Substitutions in a minibinder against 3,4-dihydroxy-2-butanone-4-phosphate synthase

Target, from Actinophytocola sp.: MSAVLEPPATREPAQVAQAVAEIRAGRMAVLFDEAADEGVLVLAAGMATKRTVAAMIRHTSGLLRAAMPAADLDRLAIPPMVARHDEPGQSRFAVAVDAATGITTGISAGDRALVFRILADPTSVPGDLIRPGHVIPERVAFGGVLERPCRAEGAVELTRWAGVGPVAVIGELTDDVGTVLGWAGSVAFAHEHQVPIVTIADLVSDQSGSGPGVSPLSPTYAPK

Starting binder, 63 residues: DDDDEEEDKIELRKQYRFFMKYLDKYRKKGASPEDLEEFKRWMRVQLQLLIDSIAERRRRRRR

Computed backbone of the complex, before any changes:
């Protein structure tokens, strides 16, 4: 009873390892942002599919972001949405993009999945994308979650630890009317959908799990 | 059909609430009038893209 009313102690390495394993497999994990009291769904952008993006659309705000390194955004010539990003904790949205070819309207789960894969592909070039579009890149701090303990940096940390590239798909968990889920709702979602839940604090405190390739064990990259 | 129309309304509502949430955050953090107008302009583009995509999806169904 009382464990449901407060975040459980998820600082054990096994809880983070479960989230990393699911991300490595192209599946979702919940990242809970304690400061905002908001649950965030995460999956690896390089492994995004029509099916997994459809699940993201259904269970979140539907306004999906690609959390990614500034260097990749600069390479792709994707500018910031607003000129100034100096405030601590402020989301660093960039101009939204669509794939230049191979899509229909741009809004479908399949069309957005293609954009996520393009953004995650280190060989992509600015001409692979058009601006504006339906997928919102979000710049992450160079120093990651230790520099900025925010949802975008935490999501990228998970994908880096999973060894599946540094680009994460994120969206805030919502109910059907668009109210963002707090801790209790996020735990209920995680239980119902059999996905792991971790907090940003878990990622900050798990210093042995930092860096790509720490667990090169499983060939579970193949999305279903 | 009616399920598709309800789904479109839910997505539009969710996106609108998301943008209003972030606009409010910008105001509270003291964003300049220029930054607020840039965000509002971007917000209008995103909402219009959704509206246009919904209309195109409905047009394709009628074929």
């Amino acid at each position: 009873m009382s464990a449901v009313l407060e975040p459980p102690a998820t600082r054990e390495p096994a809880q983070v390892a479960q989230a990393v394993a699911e991300i490595r497999a192209g599946r979702m994990a919940v990242l809970f942002d304690e400061a905002a009291d908001e649950g965030v769904l995460v999956l690896a952008a390089g492994m995004a599919t029509k099916r997994t993006v459809a699940a993201m659309i259904r269970h979140t705000s539907g306004l999906l972001r690609a959390a990614m390194p500034a260097a990749d955004l600069d390479r792709l010539a994707i500018p910031p949405m607003v000129a100034r990003h100096d405030e601590p904790g402020q989301s660093r949205f960039a101009v939204a993009v669509d794939a230049a070819t191979g899509i229909t309207t741009g809004i479908s789960a399949g069309d957005r999945a293609l954009v996520f894969r393009i953004l995650a592909d280190p060989t992509s070039v600015p001409g692979d994308l058009i601006r504006p579009g339906h997928v919102i890149p979000e710049r992450v701090a160079f120093g990651g979650v230790l520099e900025r303990p925010c949802r975008a940096e935490g999501a990228v940390e998970l994908t880096r630890w999973a060894g599946v590239g540094p680009v994460a798909v994120i969206g805030e968990l919502t109910d059907d009317v668009g109210t963002v889920l707090g801790w209790a709702g996020s735990v209920a979602f995680a239980h119902e959908h059999q996905v792991p839940i971790v907090t940003i604090a878990d990622l900050v405190s798990d210093q042995s799990g930092s860096g790509p390739g720490v667990s090169p064990l499983s060939p579970t990259y193949a999305p279903k | 059909d009616d399920d598709d129309e309800e789904e479109d309304k839910i997505e539009l509502r969710k996106q609108y609430r998301f943008f209003m949430k972030y606009l409010d955050k910008y105001r509270k953090k003291g964003a300049s009038p220029e930054d607020l107008e840039e965000f509002k302009r971007w917000m209008r583009v995103q909402l219009q893209l959704l509206i246009d995509s919904i209309a195109e999806r409905r047009r394709r169904r009628r074929r």

The site on the synthase consisted mostly of loops. It offered nonpolar side chains (Leu63, Met81, Phe93, Val95, Ile107), charged ones (Glu38, Arg112, Glu172) and backbone groups available for hydrogen bonding. The starting binder, which had two helices, could not be placed reliably on the target. All structures and binding effects described here were predicted by computation, and none was measured. Each variant was made from and compared with the parent, meaning the best design at that point.

1. Arg17Ser + Phe18Tyr changed adjacent residues in the binder's first helix, neither with defined contacts. The variant was predicted to bind more weakly and was dropped. It also lacked a reliable placement, so contacts could not explain the result.

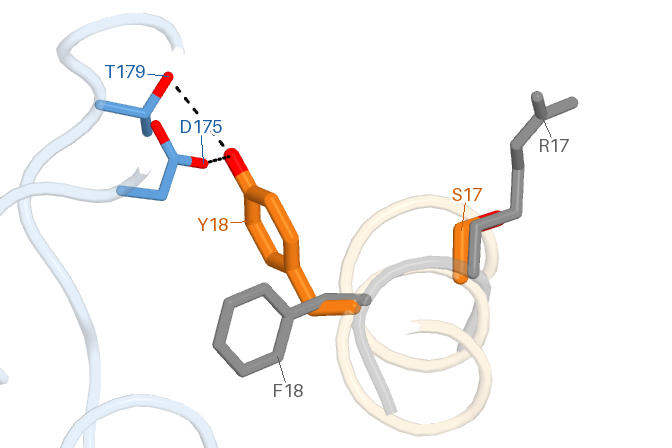
Arg17Ser and Phe18Tyr near target Asp175 and Thr179, with the old binder overlaid on the new pose, old side chains gray, new ones orange and target residues blue. In every panel, a dashed line is a polar contact in that particular model; the description keeps to bonds found in a majority of the models.

2. Leu49Lys + Glu56Gln added a positive charge and removed a negative one in the second helix, where contacts were likewise undefined. Predicted binding weakened, and the starting design remained the parent. No dependable structure emerged to suggest why.

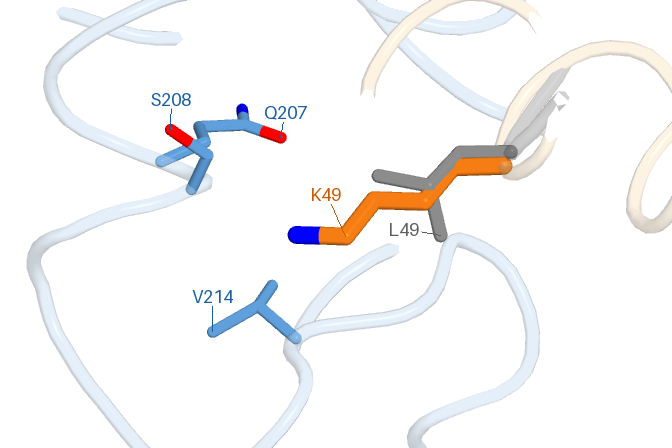
Leu49Lys near target Gln207, Ser208 and Val214, with the old binder overlaid on the new pose.

3. Asp8Glu + Leu50Phe enlarged one residue in each helix, again with no known partners. This variant was predicted to bind far more tightly and became the parent. It adopted a defined position, with Phe50 against target Ile107, while Glu8 made no consistent contact. The broad ring plausibly covered that nonpolar surface better than leucine, although the two substitutions were not separated.

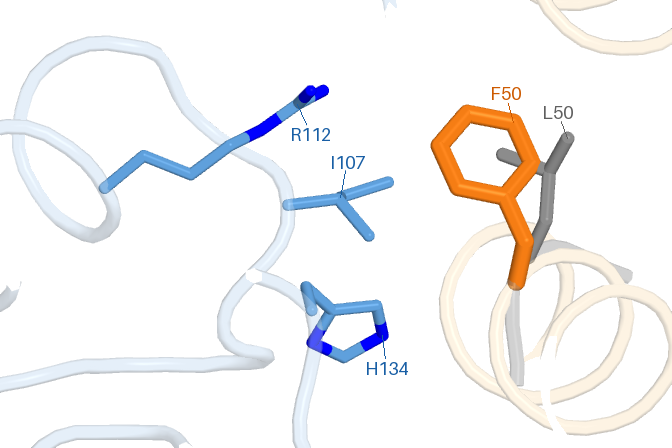
Leu50Phe beside target Ile107, Arg112 and His134.

4. Gln15Lys + Tyr22His + Glu38Gln altered three binder residues. Gln15 had rested on target Gly62 and Leu63, Tyr22 had met target Ser91 and Phe93, and binder Glu38 had grazed target Met81 through Ala83. Binding was predicted to be much weaker, and the parent stood. The binder lost its defined position, possibly because Lys15 brought a charge next to nonpolar target Leu63.

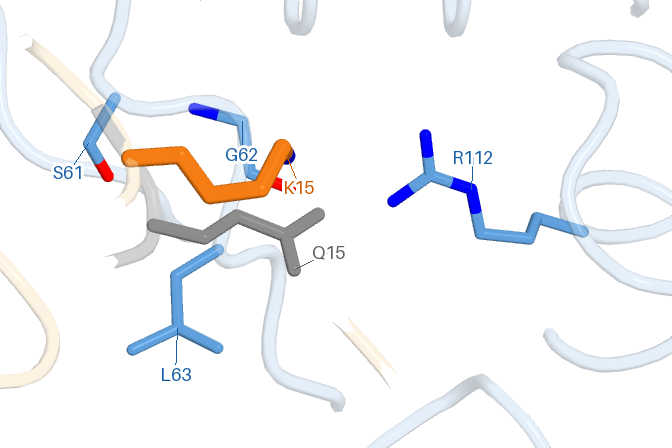
Gln15Lys with target Ser61, Gly62, Leu63 and Arg112.

5. Phe19Val + Val45Leu + Phe50Leu exchanged side chains that had packed against target Leu63, Pro132 and Ile107, respectively. Predicted to bind far more weakly, the variant was discarded. It could not be placed with confidence. All three replacements were hydrophobic, suggesting that size and shape mattered too.

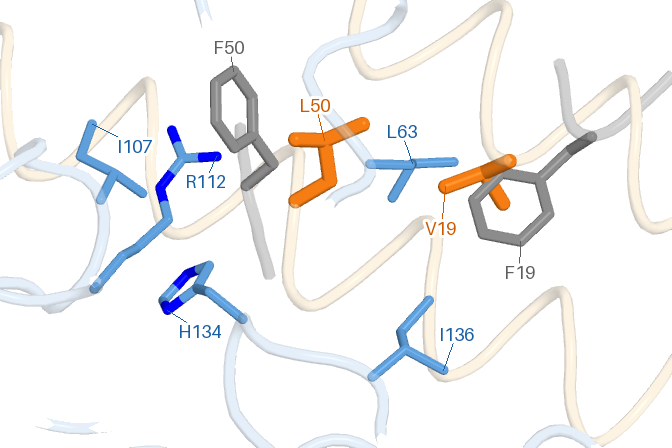
Phe19Val and Phe50Leu overlaid on the parent's pose, near target Leu63, Ile107 and His134.

6. Trp42Arg + Glu56Gln changed the second helix. Trp42 had lain against target Met81 and Val95 and hydrogen-bonded to the Met81 backbone, while Glu56 had touched target Thr105. The prediction was for much weaker binding, so neither was kept. The Met81 and Thr105 interactions survived, but the Val95 contact disappeared and binder Val45 left target Pro132. A charged arginine probably suited this nonpolar patch poorly.

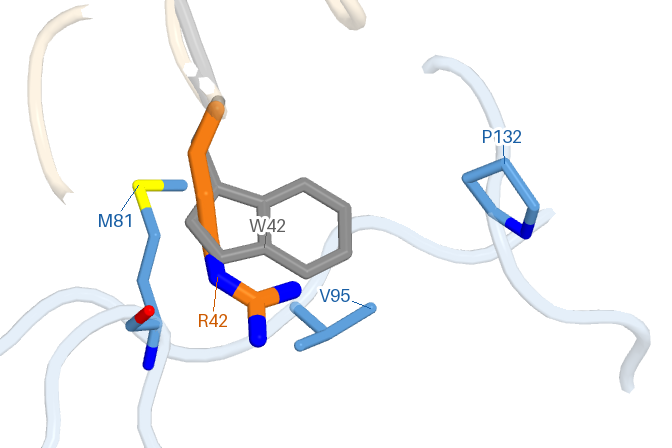
Trp42Arg among target Met81, Val95 and Pro132.

7. Phe18Leu + Phe50Ser removed two rings. Phe18 had sat among target Ser61, Leu63, Arg65, Phe93 and Glu172, and Phe50 on target Ile107. The variant was predicted to bind far more weakly and was set aside. No reliable placement remained. Lost aromatic packing was a likely cause, though each ring's share was unknown.

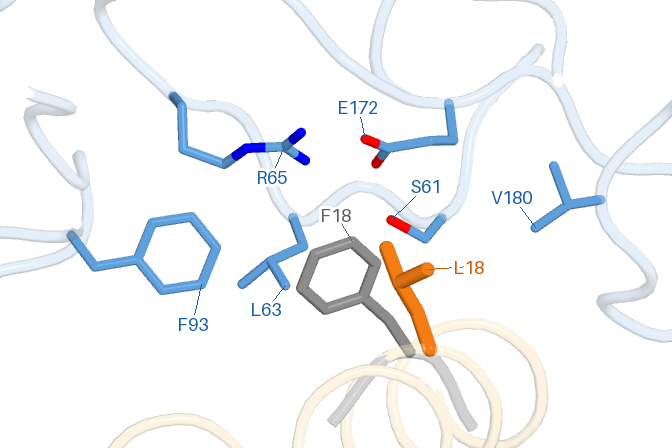
Phe18Leu among target Ser61, Leu63, Phe93 and Glu172.

8. Asp35Glu + Glu38Leu + Ser53Gln ran along the binder's second helix. Asp35 had touched target Val82 and Arg84, and binder Glu38 had brushed the same loop. Ser53 had lain against target Ile107, hydrogen-bonding to target His134 and the Thr105 backbone. Predicted binding fell sharply, leaving the parent in place. The complex became uncertain, perhaps because glutamine was too long for the space serine had occupied.

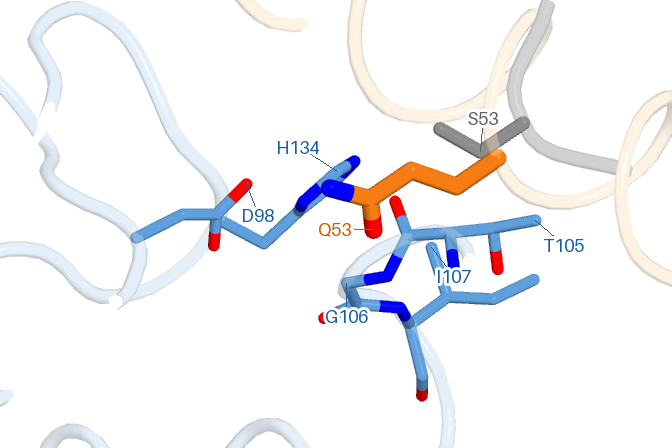
Ser53Gln overlaid on the parent's pose, near target Thr105, Ile107 and His134.

9. In Tyr22Phe + Arg60Val, the original tyrosine had packed against target Ser91 and Phe93 and bonded to the Ser91 backbone, while the arginine had touched target Thr104. This pair was predicted to bind much more weakly and was rejected. The binder had no dependable position. Losing the hydroxyl while retaining a rigid ring may have hurt, as may valine's low helix propensity.

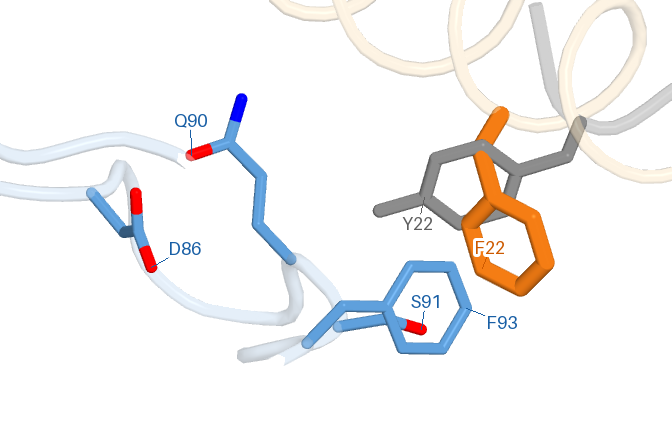
Tyr22Phe beside target Gln90, Ser91 and Phe93.

10. Arg17Lys + Tyr22Glu + Phe50Leu replaced residues touching, on the target, Val177 and Gly178, Ser91 and Phe93, and Ile107, respectively. The variant was predicted to bind more weakly and was not retained. Lys17 kept a hydrogen bond to the Val177 backbone and Leu50 still reached Ile107, but Glu22 touched only Phe93. Binder Ser53 also lost its bond to target Thr105. Several small losses may have outweighed new contacts from binder Tyr26 and Lys29.

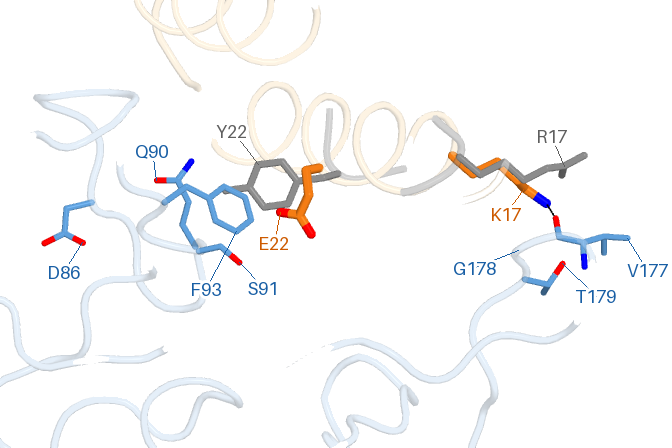
Arg17Lys and Tyr22Glu with target Ser91, Phe93, Val177 and Gly178.

11. Gln15Leu + Arg17Trp + Phe19Met changed the first helix, where Gln15 and Phe19 had shared target Leu63 and Arg17 had bonded to the backbone of target Val177. Far weaker binding was predicted, and the parent was kept. The variant had no trustworthy placement. Hydrophobic replacements at positions 15 and 17 may have left target backbone groups without partners.

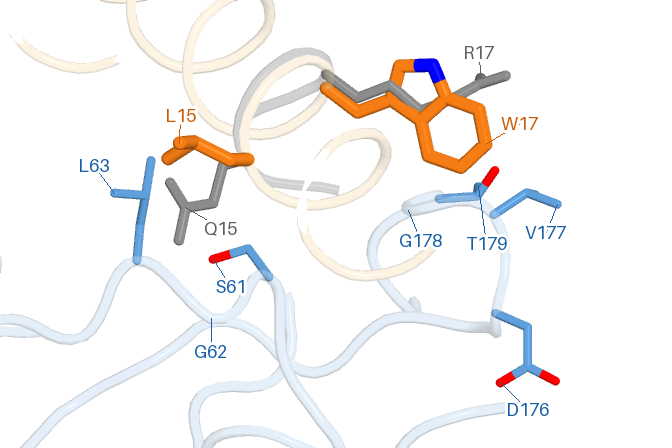
Gln15Leu and Arg17Trp overlaid on the parent's pose, near target Gly62, Leu63 and Val177.

12. Glu11Gln + Gln46Met + Phe50Leu involved both helices. Glu11 had formed a salt bridge with target Arg112, Gln46 had bonded to the backbone of target Gly133, and Phe50 had covered target Ile107. The variant was predicted to bind more weakly and was dropped. Met46 found target Ala96, His134 and Ile136, and Leu50 retained Ile107. However, the salt bridge, the Gly133 bond and contacts from binder Lys14 were gone, and the added packing apparently did not compensate.

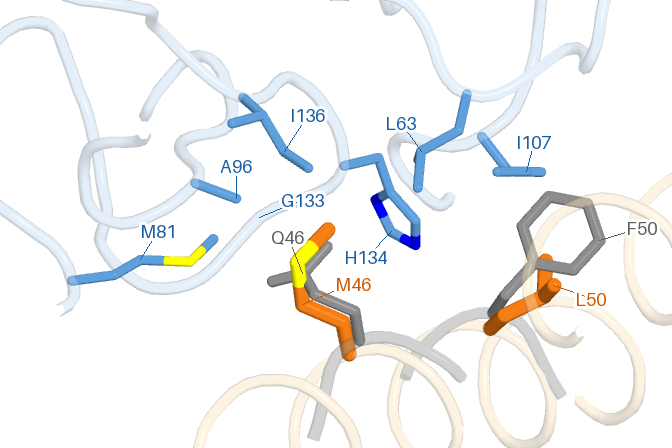
Gln46Met and Phe50Leu with target Ala96, Ile107, Gly133, His134 and Ile136.

13. Lys21His + Asp35Ser replaced a lysine salt-bridged to target Glu38 and an aspartate lying against target Val82 and Arg84. Tighter binding was predicted, and both substitutions passed into the parent. His21 hydrogen-bonded to target Glu38 and packed against it and target Val180, while Ser35 bonded to the Arg84 backbone. Either compact polar residue could have improved the fit.

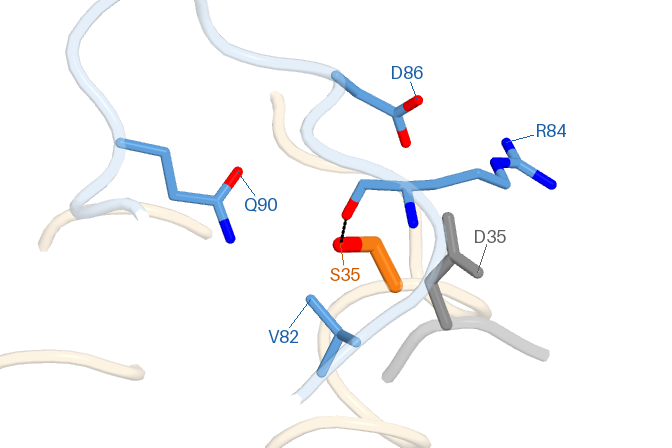
Asp35Ser near target Val82, Arg84, Asp86 and Gln90.

14. Glu11Ile + Phe18Tyr + Glu34Val changed the salt-bridge partner of target Arg112, the ring on target Ser61, Leu63 and Glu172, and a residue that skimmed target Arg84. The variant was predicted to bind much more weakly and was discarded. Its position was unresolved. The missing charge at position 11 or a crowded hydroxyl at position 18 might have been responsible.

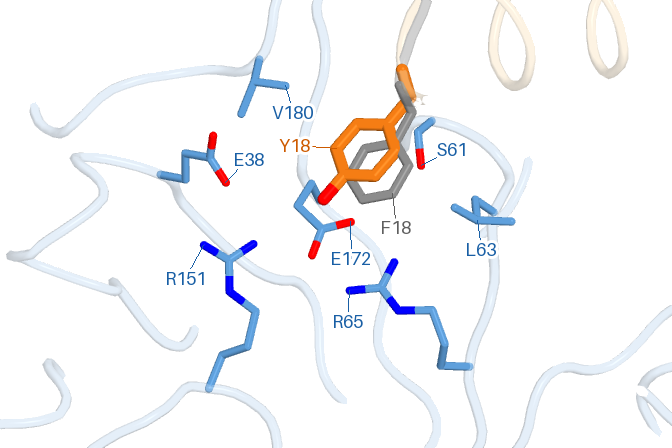
Phe18Tyr among target Ser61, Leu63, Glu172 and Val180.

15. Tyr22Leu + Lys29Ala + Arg57Ala shortened three side chains. Tyr22 had engaged target Ser91 and Phe93, Lys29 had touched target Glu87, and Arg57 had only grazed target Thr105 and Ile107. Predicted to bind more tightly, this variant became the parent. Leu22 kept the Phe93 contact without the Ser91 bond, and both alanines made only marginal contact. Elsewhere, binder Glu8 reached target Ile107 and binder Gln15 bonded to the backbone of target Gly62. The smaller residues may have let the helices settle more favorably.

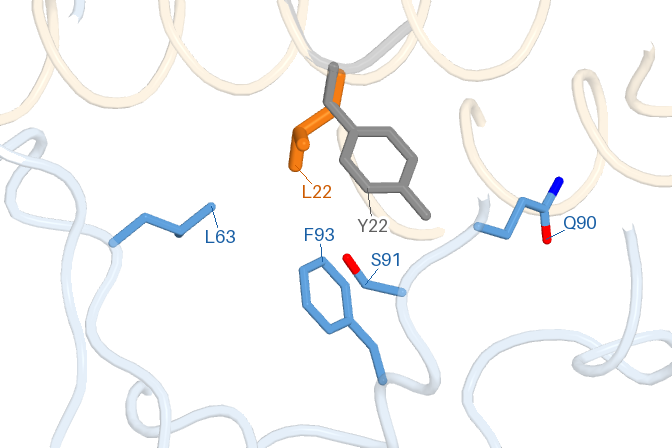
Tyr22Leu beside target Leu63, Ser91 and Phe93.

16. Trp42Phe + Arg60Met altered the ring on target Met81 and Val95 and the arginine on target Thr104. Predicted binding was about the same, so the parent stayed. Phe42 gave up the Met81 backbone bond but packed against target Met81, Phe93 and Ile136, and Met60 still met Thr104. Together with variant 6, this suggested that nonpolar packing mattered more than hydrogen bonding at position 42.

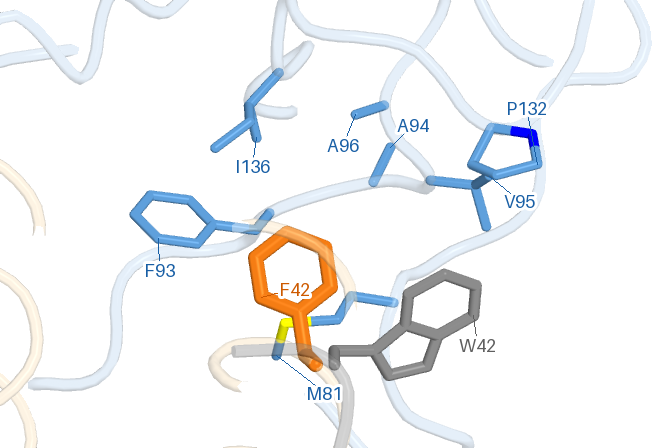
Trp42Phe among target Met81, Phe93, Val95 and Ile136.

17. In Tyr26Trp + Glu56Arg, the tyrosine had contacted target Gly89 and Gln90 and hydrogen-bonded to target Ser91, while the glutamate had touched target Thr105. The variant was predicted to bind about as tightly as the parent and was not adopted. Trp26 lay against Gln90 and Ser91 without hydrogen bonds, whereas Arg56 gained one to the Thr105 backbone. The loss and gain may have cancelled.

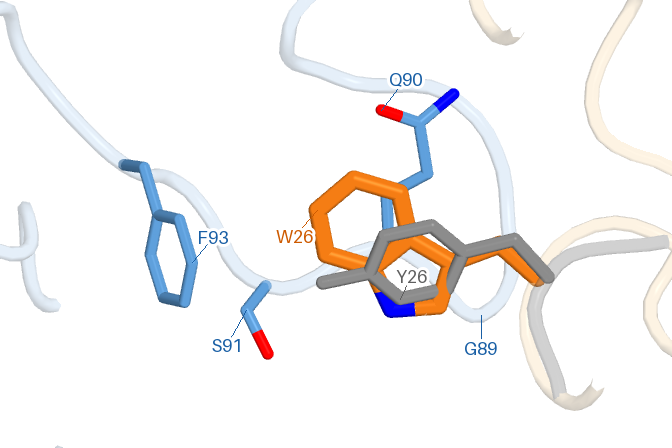
Tyr26Trp beside target Gly89, Gln90 and Ser91.

18. Glu8Trp + Glu11Ile + Leu22Tyr changed the first helix. Glu8 had touched target Ile107, Glu11 had engaged target Ile57, Gly62 and Arg112, and Leu22 had rested on target Phe93. Binding was predicted to be far weaker, and the parent was retained. Tyr22 formed hydrogen bonds to target Arg65 and Glu172, but neither Trp8 nor Ile11 held a steady contact, and binder Gln15 lost its backbone bond to target Ser61. Removing the salt bridge probably helped loosen this end of the helix.

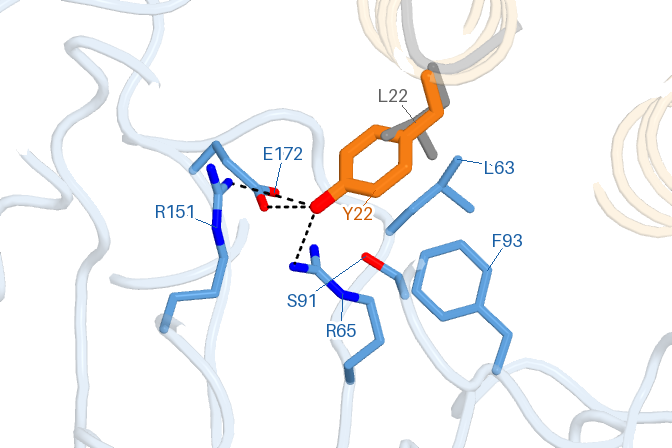
Leu22Tyr with target Arg65, Ser91, Phe93 and Glu172.

The best design overall was variant 15, which was predicted to bind far more tightly than the start, with a confidently modelled interface. It carried Asp8Glu + Lys21His + Tyr22Leu + Lys29Ala + Asp35Ser + Leu50Phe + Arg57Ala.

Final binder: DDDDEEEEKIELRKQYRFFMHLLDKYRKAGASPESLEEFKRWMRVQLQLFIDSIAEARRRRRR

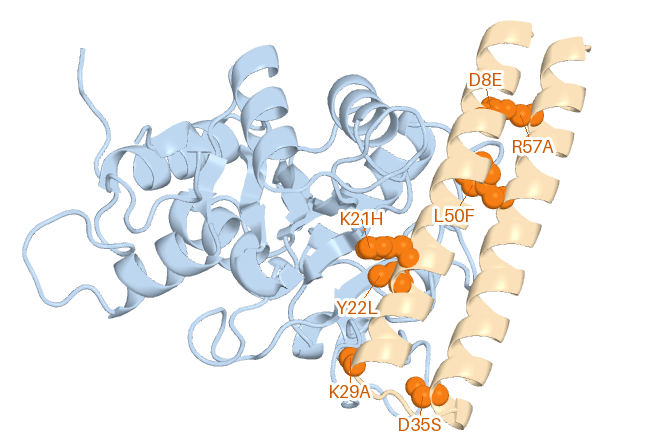
The final complex, with the target pale blue, the binder pale orange and side chains differing from the start as orange spheres.

For this target, the predictions favored a nonpolar face spanning both helices: Phe18 and Phe19 on target Leu63, Leu22 on target Phe93, Phe39 and Trp42 on target Met81, Leu49 on target Pro132, and Phe50 on target Ile107. Phenylalanine also served at position 42.

Around that face they favored polar side chains, many reaching the target's loop backbone: Lys14 to target Arg58 and Thr60, Gln15 to target Gly62, Arg17 to target Val177, Gln46 to target Gly133, and the small Ser53 to target Thr105. Glu11 paired with target Arg112, His21 with target Glu38, and Ser35, in the final model, with target Gln90. Binder positions 29 and 57 accepted alanine, and positions 26, 56 and 60 tolerated tryptophan, arginine and methionine, respectively.

The predictions disfavored replacing binder Phe18, Phe19 or Phe50, removing the acid at position 11, placing arginine at 42, or lengthening Ser53. Because every variant combined substitutions, these preferences for single positions remained inferences.